# Editing an antibody against a Lactobacillus DNA methyltransferase

The target is methylated-DNA--[protein]-cysteine S-methyltransferase from Lactobacillus.

Target sequence (residues unprefixed): MMLRGGEAGLVSAEFVAEAEGAASSNRQRDLPRPLKEATAWLEAYFEGRELQRPKLHASGTAFQIAVWDQLLQVPYGQTVTYQDLADRLHTAPRAIGGAVGRNPLALFIPCHRVVGSRGQLTGYAWGLERKQWLLDHERSALVIL

Starting antibody Fv (heavy chain H: and light chain L:, each numbered sequentially): VH: EVQLVESGGGLVQPGGSLRLSCAASGFTIKDYGMHWVRQAPGKGLEWVASIALRRGKTSYADSVKGRFTISADTSKNTAYLQMNSLRAEDTAVYYCARVTAYGMDYWGQGTLVTVSS VL: DIQMTQSPSSLSASVGDRVTITCRASQSISSNLAWYQQKPGKAPKLLIYSASSLRSGVPSRFSGSRSGTDFTLTISSLQPEDFATYYCQQNYDLPLTFGQGTKVEIK

Computed backbone of the complex, before any changes:
């Protein structure tokens, strides 16, 4: 995973090819506090442990930010539907899908936790196989840890 | 350095009780799953019980449910397994393990419990 | 309960041989499978997690793979220190369950 940010907070988080991640591993030294906290949070996340979320600084339209704020309320191991979010924000599920797909902060803003009304995985910016894996991971971690 | 040290094993008669301890160092048990796994002599591994301290959840294998109780004292960084109504089939080496989504990444050395007349 | 069927129960091989151990889950467990090595009189040690990821400090001759519910541990060139019993374990759901083990003996 590639992380970018500074003293104001974490700006982006993306899934990358493992080779790119390995090449950037030396950037952990002398990192701003939000990046150090984000790295620790990611290690804990994949171990199934929950840490306090680091400071986030995502940029977007007012609507996108409203959608992402709702996503931040979705608990680990749970999901919401596009319709649920559309109802909360007085809009249509298609508009929710657009904002969800523009999430700059994979995992930290949990857009993988948004599903169709029948549990279908419809889309994910980093692929449906990864979305399914993340949902399975969170459900398993709740049971085991 | 992560370490887990079990203690409290021994010889006990059927129907008896023992309390096992798992003293942890090098990490805080509150941040992990703490599990007990047993191995009967010459046999495979069997999961026994778990405690998830952050979620306040305990779980037990059907074979021990109602007889064994897992607990922890975070101030001593120690997990416990209270074993009551012991049976001959409970004879095993008991391991404690730290568990993450990756599996049981650190194990103690084991403590032997022998249930025999 | 998720059953883990491990094979073979034992094998004998020479130093330098390629060794393959298999494990089948009774249902989908995603990639939530770990491989452990246990030497006589000692606790198990985690070798491989998430089906194919090598734990830090584990020699690169060990590898794991997944095909559906079938999982494989491979030792590409067996060494004398690899004499041990190997266990798979699903780390997907409670109760956590192990394969019955594979004893690897060096000729």
């Amino acid at each position: 995973m590639m992380l970018r940010g500074g003293e104001a907070g974490l700006v982006s988080a993306e899934f990358v090819a493992e080779a790119e991640g390995a090449a950037s591993s030396n950037r952990q030294r002398d990192l701003p506090r939000p990046l150090k906290e984000a790295t620790a949070w990611l290690e804990a996340y994949f171990e199934g442990r929950e840490l306090q979320r680091p400071k986030l600084h995502a940029s977007g339209t007012a609507f996108q930010i409203a959608v992402w704020d709702q996503l931040l309320q979705v608990p680990y191991g749970q999901t919401v539907t596009y319709q649920d979010l559309a109802d909360r924000l007085h809009t249509a599920p298609r508009a929710i899908g657009g904002a969800v797909g523009r999430n700059p902060l994979a995992l930290f803003i949990p857009c993988h936790r948004v599903v169709g009304s029948r549990g279908q995985l419809t889309g994910y910016a980093w692929g449906l196989e990864r979305k399914q894996w993340l949902l399975d991971h969170e459900r398993s971690a709740l049971v085991i840890l | 350095e992560v370490q887990l040290v079990e203690s409290g094993g021994g010889l006990v008669q059927p129907g008896g009780s023992l309390r096992l301890s798992c003293a942890a160092s090098g990490f805080t048990i509150k941040d992990y799953g703490m599990h007990w796994v047993r191995q009967a002599p010459g046999k495979g591994l069997e999961w026994v019980a778990s405690i998830a301290l952050r979620r306040g959840k305990t779980s037990y294998a059907d074979s021990v449910k109602g007889r064994f109780t897992i607990s922890a004292d975070t101030s001593k960084n120690t997990a416990y397994l209270q074993m009551n109504s012991l049976r001959a089939e409970d004879t095993a080496v008991y391991y404690c393990a730290r568990v993450t989504a990756y599996g049981m990444d650190y194990w103690g050395q084991g403590t032997l419990v022998t249930v025999s007349s | 309960d998720i059953q883990m069927t491990q094979s073979p129960s034992s094998l004998s091989a020479s130093v330098g041989d390629r060794v393959t151990i298999t494990c089948r889950a009774s249902q989908s467990i995603s990639s939530n499978l770990a491989w452990y090595q246990q030497k006589p009189g000692k606790a198990p040690k985690l070798l491989i997690y998430s089906a194919s990821s090598l734990r830090s400090g584990v020699p690169s001759r060990f590898s794991g793979s997944r095909s559906g519910t079938d999982f494989t541990l491979t030792i590409s060139s067996l060494q004398p220190e690899d004499f041990a019993t190997y266990y798979c374990q699903q780390n997907y759901d409670l109760p956590l369950t192990f394969g019955q083990g594979t004893k690897v003996e060096i000729k």

All structures and binding outcomes here come from computer modelling, not from measurement.

## Round 1

H:V99A, L:S30N and L:N91L together raise computed binding. In CDR-L1, L:S30 only grazes W133 and D136, whereas the longer asparagine hydrogen-bonds to D136. In CDR-L3, L:L91 loses a backbone hydrogen bond to S140 but still rests against I144, a natural partner for leucine. H:A99 stays peripheral, and H:R55 gains a hydrogen bond to the G48 backbone. No edit can be credited alone, and all three enter the reference.

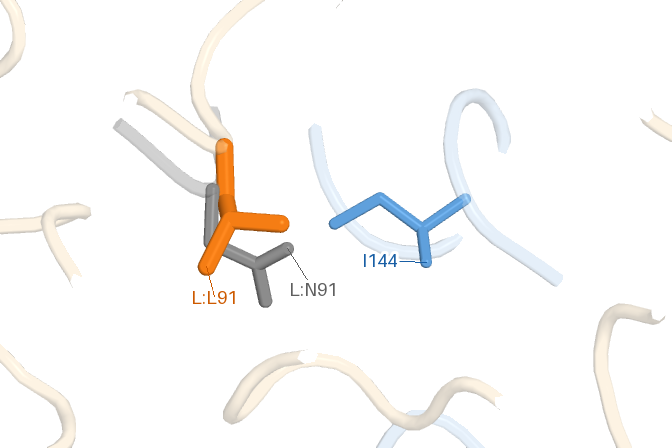
L:N91L beside I144, with the old side chain gray, the new one orange and target residues blue. Here and below, any dashes link polar atoms that lie close in one sampled model; some don't hold up in repeat predictions, and the text doesn't count them.

## Round 2

H:D31S, H:A101L and L:Y92M bring a large predicted loss. In the reference, H:D31 is marginal, H:A101 lies against E47 with a backbone-to-backbone hydrogen bond, and L:Y92 engages R139. The variant cannot be placed reliably, so crowding by leucine at H:101 is only a guess. The edits are dropped.

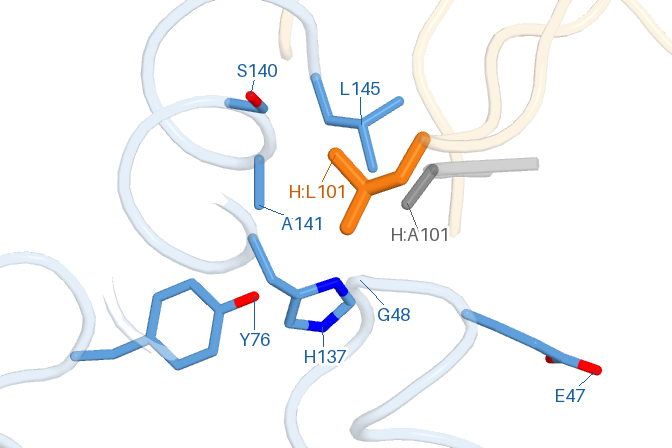
H:A101L among E47, G48, H137, A141 and other target residues.

## Round 3

With H:A101G, L:N30I and L:L91R, predicted affinity is far lower. Glycine keeps the backbone bond to E47 but loses the packing, isoleucine cannot hydrogen-bond to D136, and arginine hardly reaches I144. H:H35, H:A52 and H:R55 also lose contacts with I144 and L145. New heavy-chain contacts with E50 and L51 apparently cannot compensate, and the reference stands.

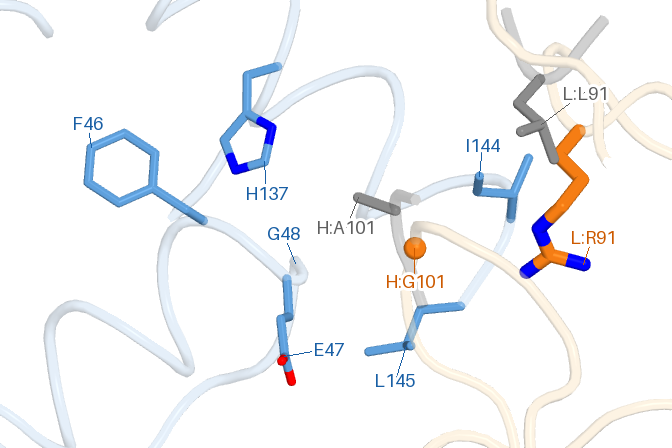
H:A101G and L:L91R, with target residues including E47, H137 and I144.

## Round 4

H:Y102L and L:S31I are predicted to be harmless, though no real help. In CDR-H3, leucine keeps the tyrosine's contact with E47 but loses F46, while H:A101 shifts its packing from E47 to A141. L:I31 reaches W133, where serine had no lasting contact. Gains and losses may cancel, and neither edit is adopted here.

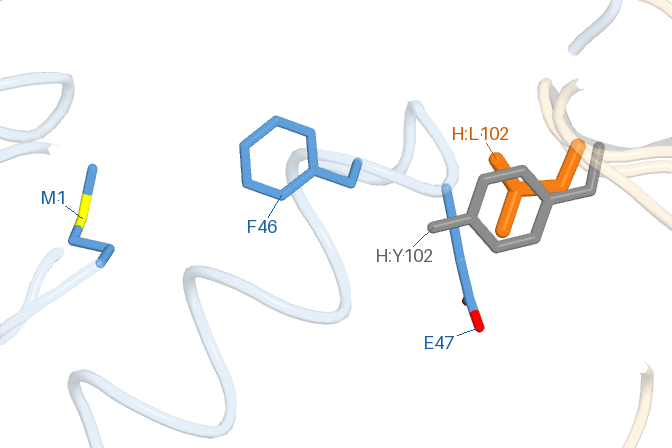
H:Y102L with M1, F46 and E47.

## Round 5

Computed binding falls steeply with H:D31W, H:Y32H and L:L94Y. The reference lays the H:Y32 ring against R49 and L:L94 against V143. A smaller ring might cover arginine less well, and tyrosine might be too bulky beside valine, but the modelled complex is too uncertain to tell. None is kept.

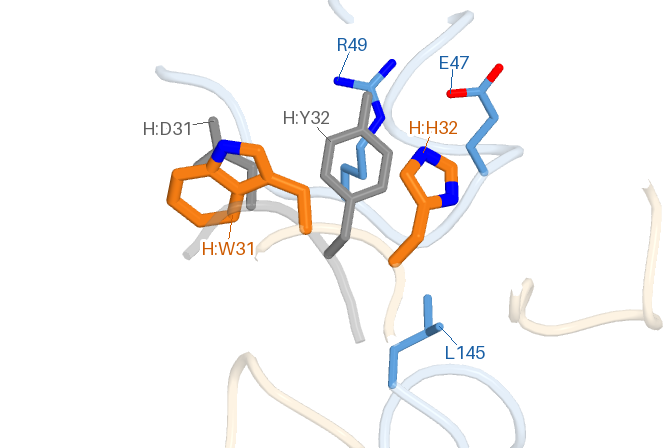
H:Y32H and H:D31W near E47, R49 and L145.

## Round 6

H:R55I with L:S53N leaves predicted affinity about level. In CDR-H2, isoleucine retains packing on L142 but gives up arginine's salt bridge to E50 and its hydrogen bonds to the G48 and L145 backbones. Neighbouring H:R54 takes over the salt bridge, which may cushion the loss. Position L:53 stays out of contact, and the reference is unchanged.

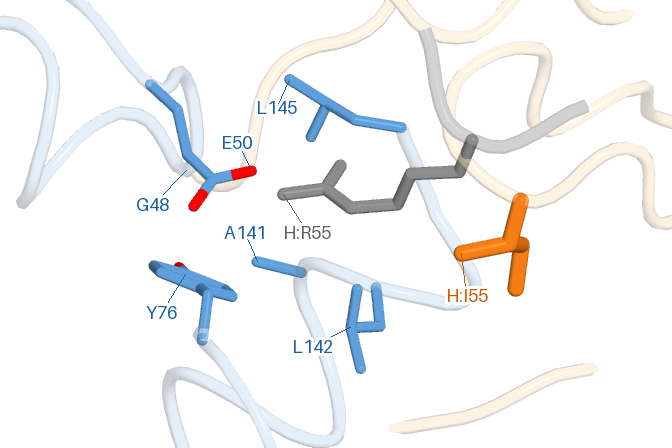
H:R55I with target residues including G48, E50, L142 and L145.

## Round 7

H:D31Y, L:S53Y and L:D93S are predicted to be very harmful and are discarded. The first two positions have little or no target contact in the reference, but L:D93 forms a salt bridge with R139 that serine cannot make. That is a plausible cause, although no dependable model of the variant supports it.

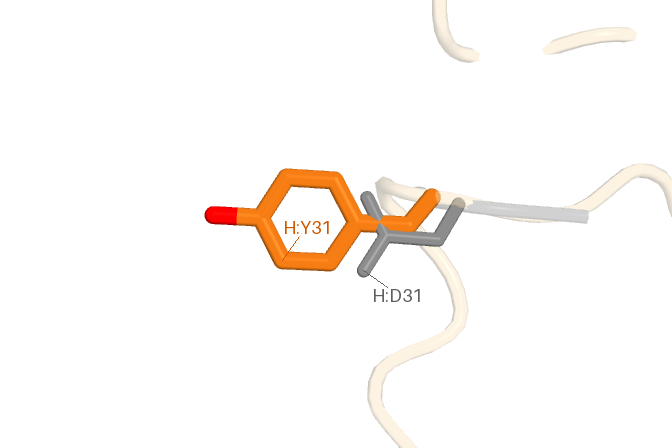
H:D31Y with the variant laid onto the reference's pose, where no target residue is close enough to draw.

## Round 8

A predicted gain follows H:R54K, L:S31I and L:N32M. L:N32 hydrogen-bonds to S140, whereas the flexible methionine lies along D136, H137 and S140. L:I31 and L:N30 both pack against W133, so better coverage of this helix probably contributes. H:K54, like the arginine, only brushes E50. Hydrogen bonds also form from H:R55 to the A141 backbone and from the L:L91 backbone to S140. This variant becomes the reference.

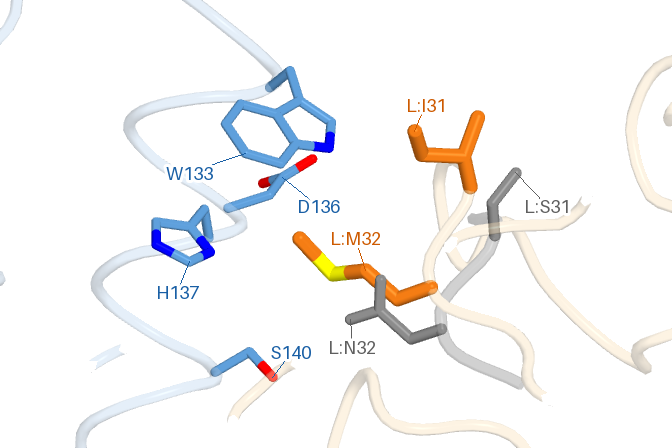
L:N32M and L:S31I against W133, D136, H137 and S140.

## Round 9

Computed binding goes down with H:K57M and the reversion L:M32N. Asparagine recovers its hydrogen bond to S140 but sacrifices methionine's broad packing, and the new bonds from H:R55 and L:L91 disappear. Position H:57 is marginal with either side chain. This suggests that packing suits L:32 better, though the reversion is not tested alone. The reference keeps H:K57 and L:M32.

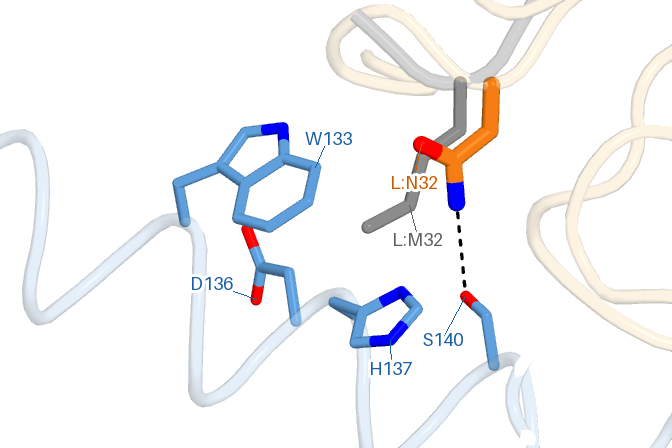
L:M32N beside W133, D136, H137 and S140.

## Round 10

H:T100A and L:L91Q make predicted affinity much lower. Alanine offers less surface than the threonine that meets E47, and glutamine puts a polar group where leucine meets I144. Either could matter, but the variant has no trustworthy placement. Both are rejected.

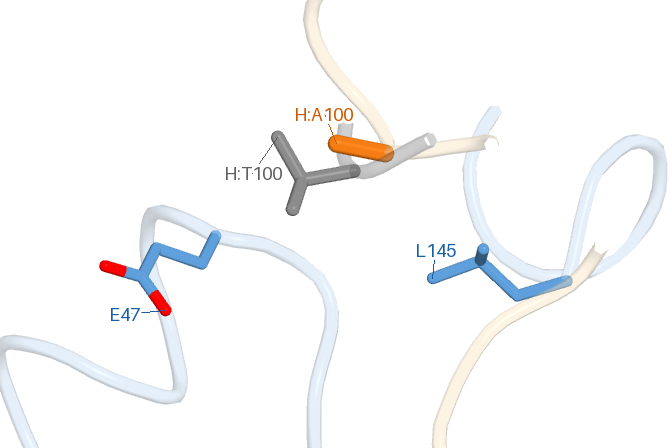
H:T100A near E47 and L145.

## Round 11

H:G33H and L:L94I produce a large predicted loss and are set aside. H:G33, in CDR-H1, sits just off I144 and L145, where a ring may not fit. Isoleucine branches closer to the backbone than leucine and could meet V143 differently. The structure is too doubtful to separate these possibilities.

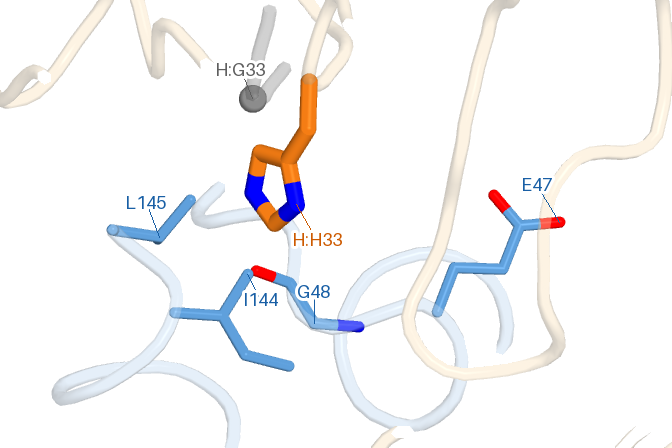
H:G33H with E47, G48, I144 and L145.

## Round 12

Under H:S50D, H:R55T and H:K57L, computed binding drops sharply. Threonine loses all of arginine's contacts, including the E50 salt bridge and the packing on L142 and L145. H:L57 loses touch with the target, and H:D50 brings a charge near hydrophobic V143 and I144. Unlike in round 6, no replacement salt bridge appears and L142 is released, which may explain the difference. The reference holds.

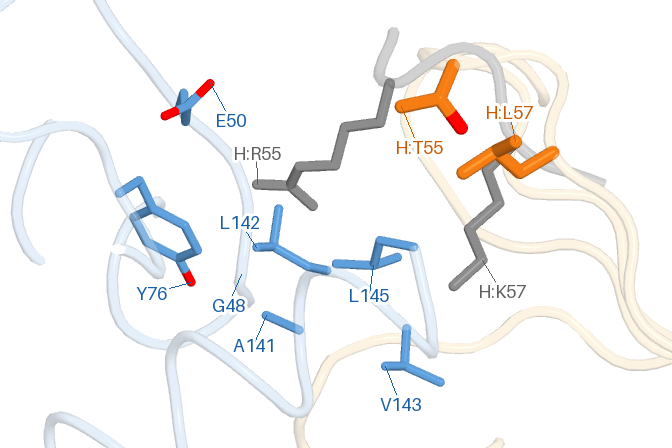
H:R55T and H:K57L with target residues including E50, L142, V143 and L145.

## Round 13

H:T58I and H:Y102L are predicted to be helpful, and both join the reference. This time leucine preserves the tyrosine's packing on both F46 and E47, and H:A101 adds contact with A141. Position H:58 has no lasting target contact before or after. Since H:Y102L was part of a neutral pair in round 4, its effect may depend on context, and the contacts explain the gain only partly.

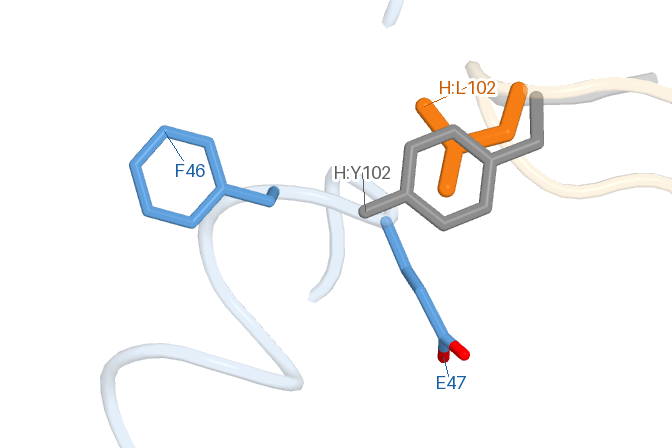
H:Y102L against F46 and E47.

## Round 14

Predicted affinity is far lower with H:Y32K, H:G33A and H:T100S. Lysine replaces the ring on R49 with a like charge, alanine adds bulk near I144 and L145, and serine removes a methyl beside E47. These are possible causes only, as the binding arrangement is unresolved. Nothing carries forward.

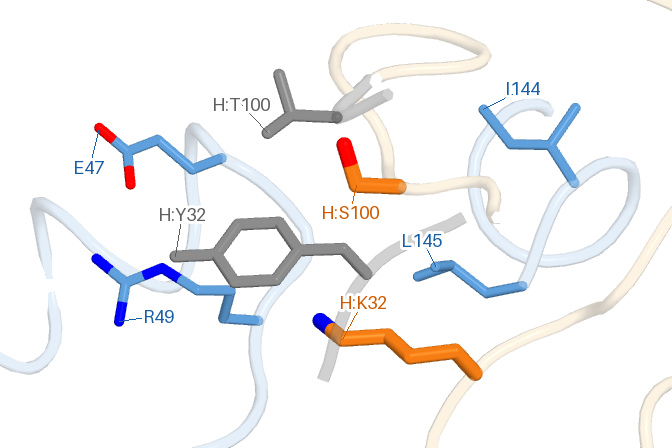
H:T100S and H:Y32K near E47, R49, I144 and L145.

## Round 15

H:G33R, H:K57R and L:Y92V are predicted to be strongly harmful, leaving the reference in place. There, H:K57 contacts V143 and L:Y92 spreads across D136 and R139. Valine probably cannot span that surface, and arginine may crowd H:33, but the variant's position on the target is uncertain.

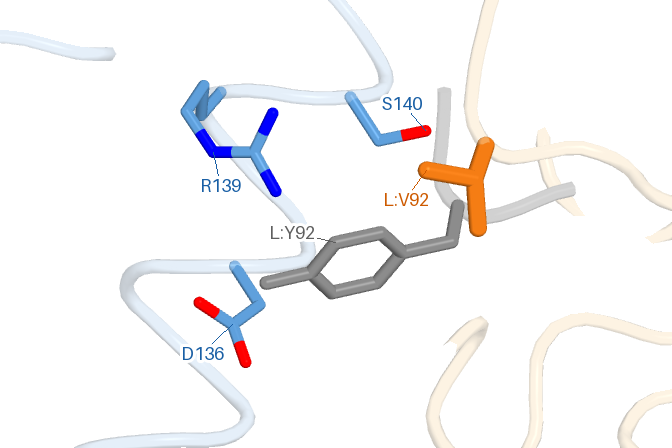
L:Y92V with D136, R139 and S140.

## The resulting design

The best design comes from round 13 and carries H:R54K, H:T58I, H:V99A, H:Y102L, L:S30N, L:S31I, L:N32M and L:N91L. Its interface is confidently modelled, and its predicted affinity is far higher than the starting antibody's.

Final sequence: VH: EVQLVESGGGLVQPGGSLRLSCAASGFTIKDYGMHWVRQAPGKGLEWVASIALKRGKISYADSVKGRFTISADTSKNTAYLQMNSLRAEDTAVYYCARATALGMDYWGQGTLVTVSS VL: DIQMTQSPSSLSASVGDRVTITCRASQSINIMLAWYQQKPGKAPKLLIYSASSLRSGVPSRFSGSRSGTDFTLTISSLQPEDFATYYCQQLYDLPLTFGQGTKVEIK

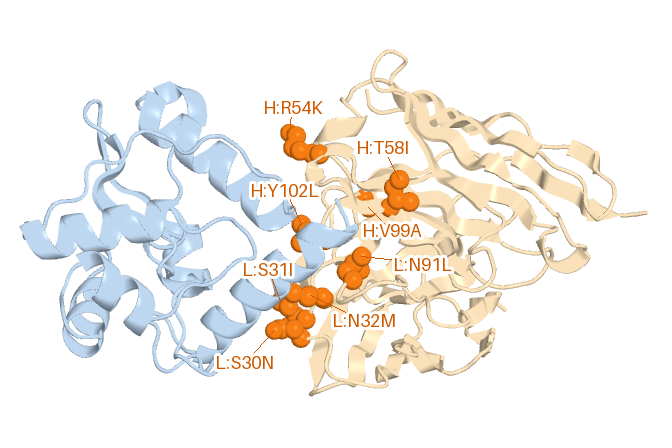
The whole final complex, with the target pale blue, the binder pale orange and side chains that differ from the start as orange spheres.

## What this target wants

The predictions favor a binder that grips both the F46–E50 segment and the stretch from W133 to L145. Along the latter's helix, they favor hydrophobic side chains at L:31 and L:32, a hydrogen-bond donor at L:30 for D136, and tyrosine at L:92 with an acid at L:93 for R139. Leucines at L:91, L:94 and L:96 cover V143 and I144, while H:H35 hydrogen-bonds to the I144 backbone.

On the other segment, the favored design sets H:Y32 against R49, compact H:T100 and H:A101 beside E47, and leucine at H:102 against F46. H:R55 links the two regions, though its loss appears tolerable when a neighbour supplies the positive charge for E50.

The predictions argue against polar or charged replacements for L:L91, any side chain at H:33, and replacing H:D31, H:Y32, H:T100, H:A101, L:Y92 or L:L94. Each of these was tried only alongside other edits, so they are cautions about combinations rather than firm rules for single positions.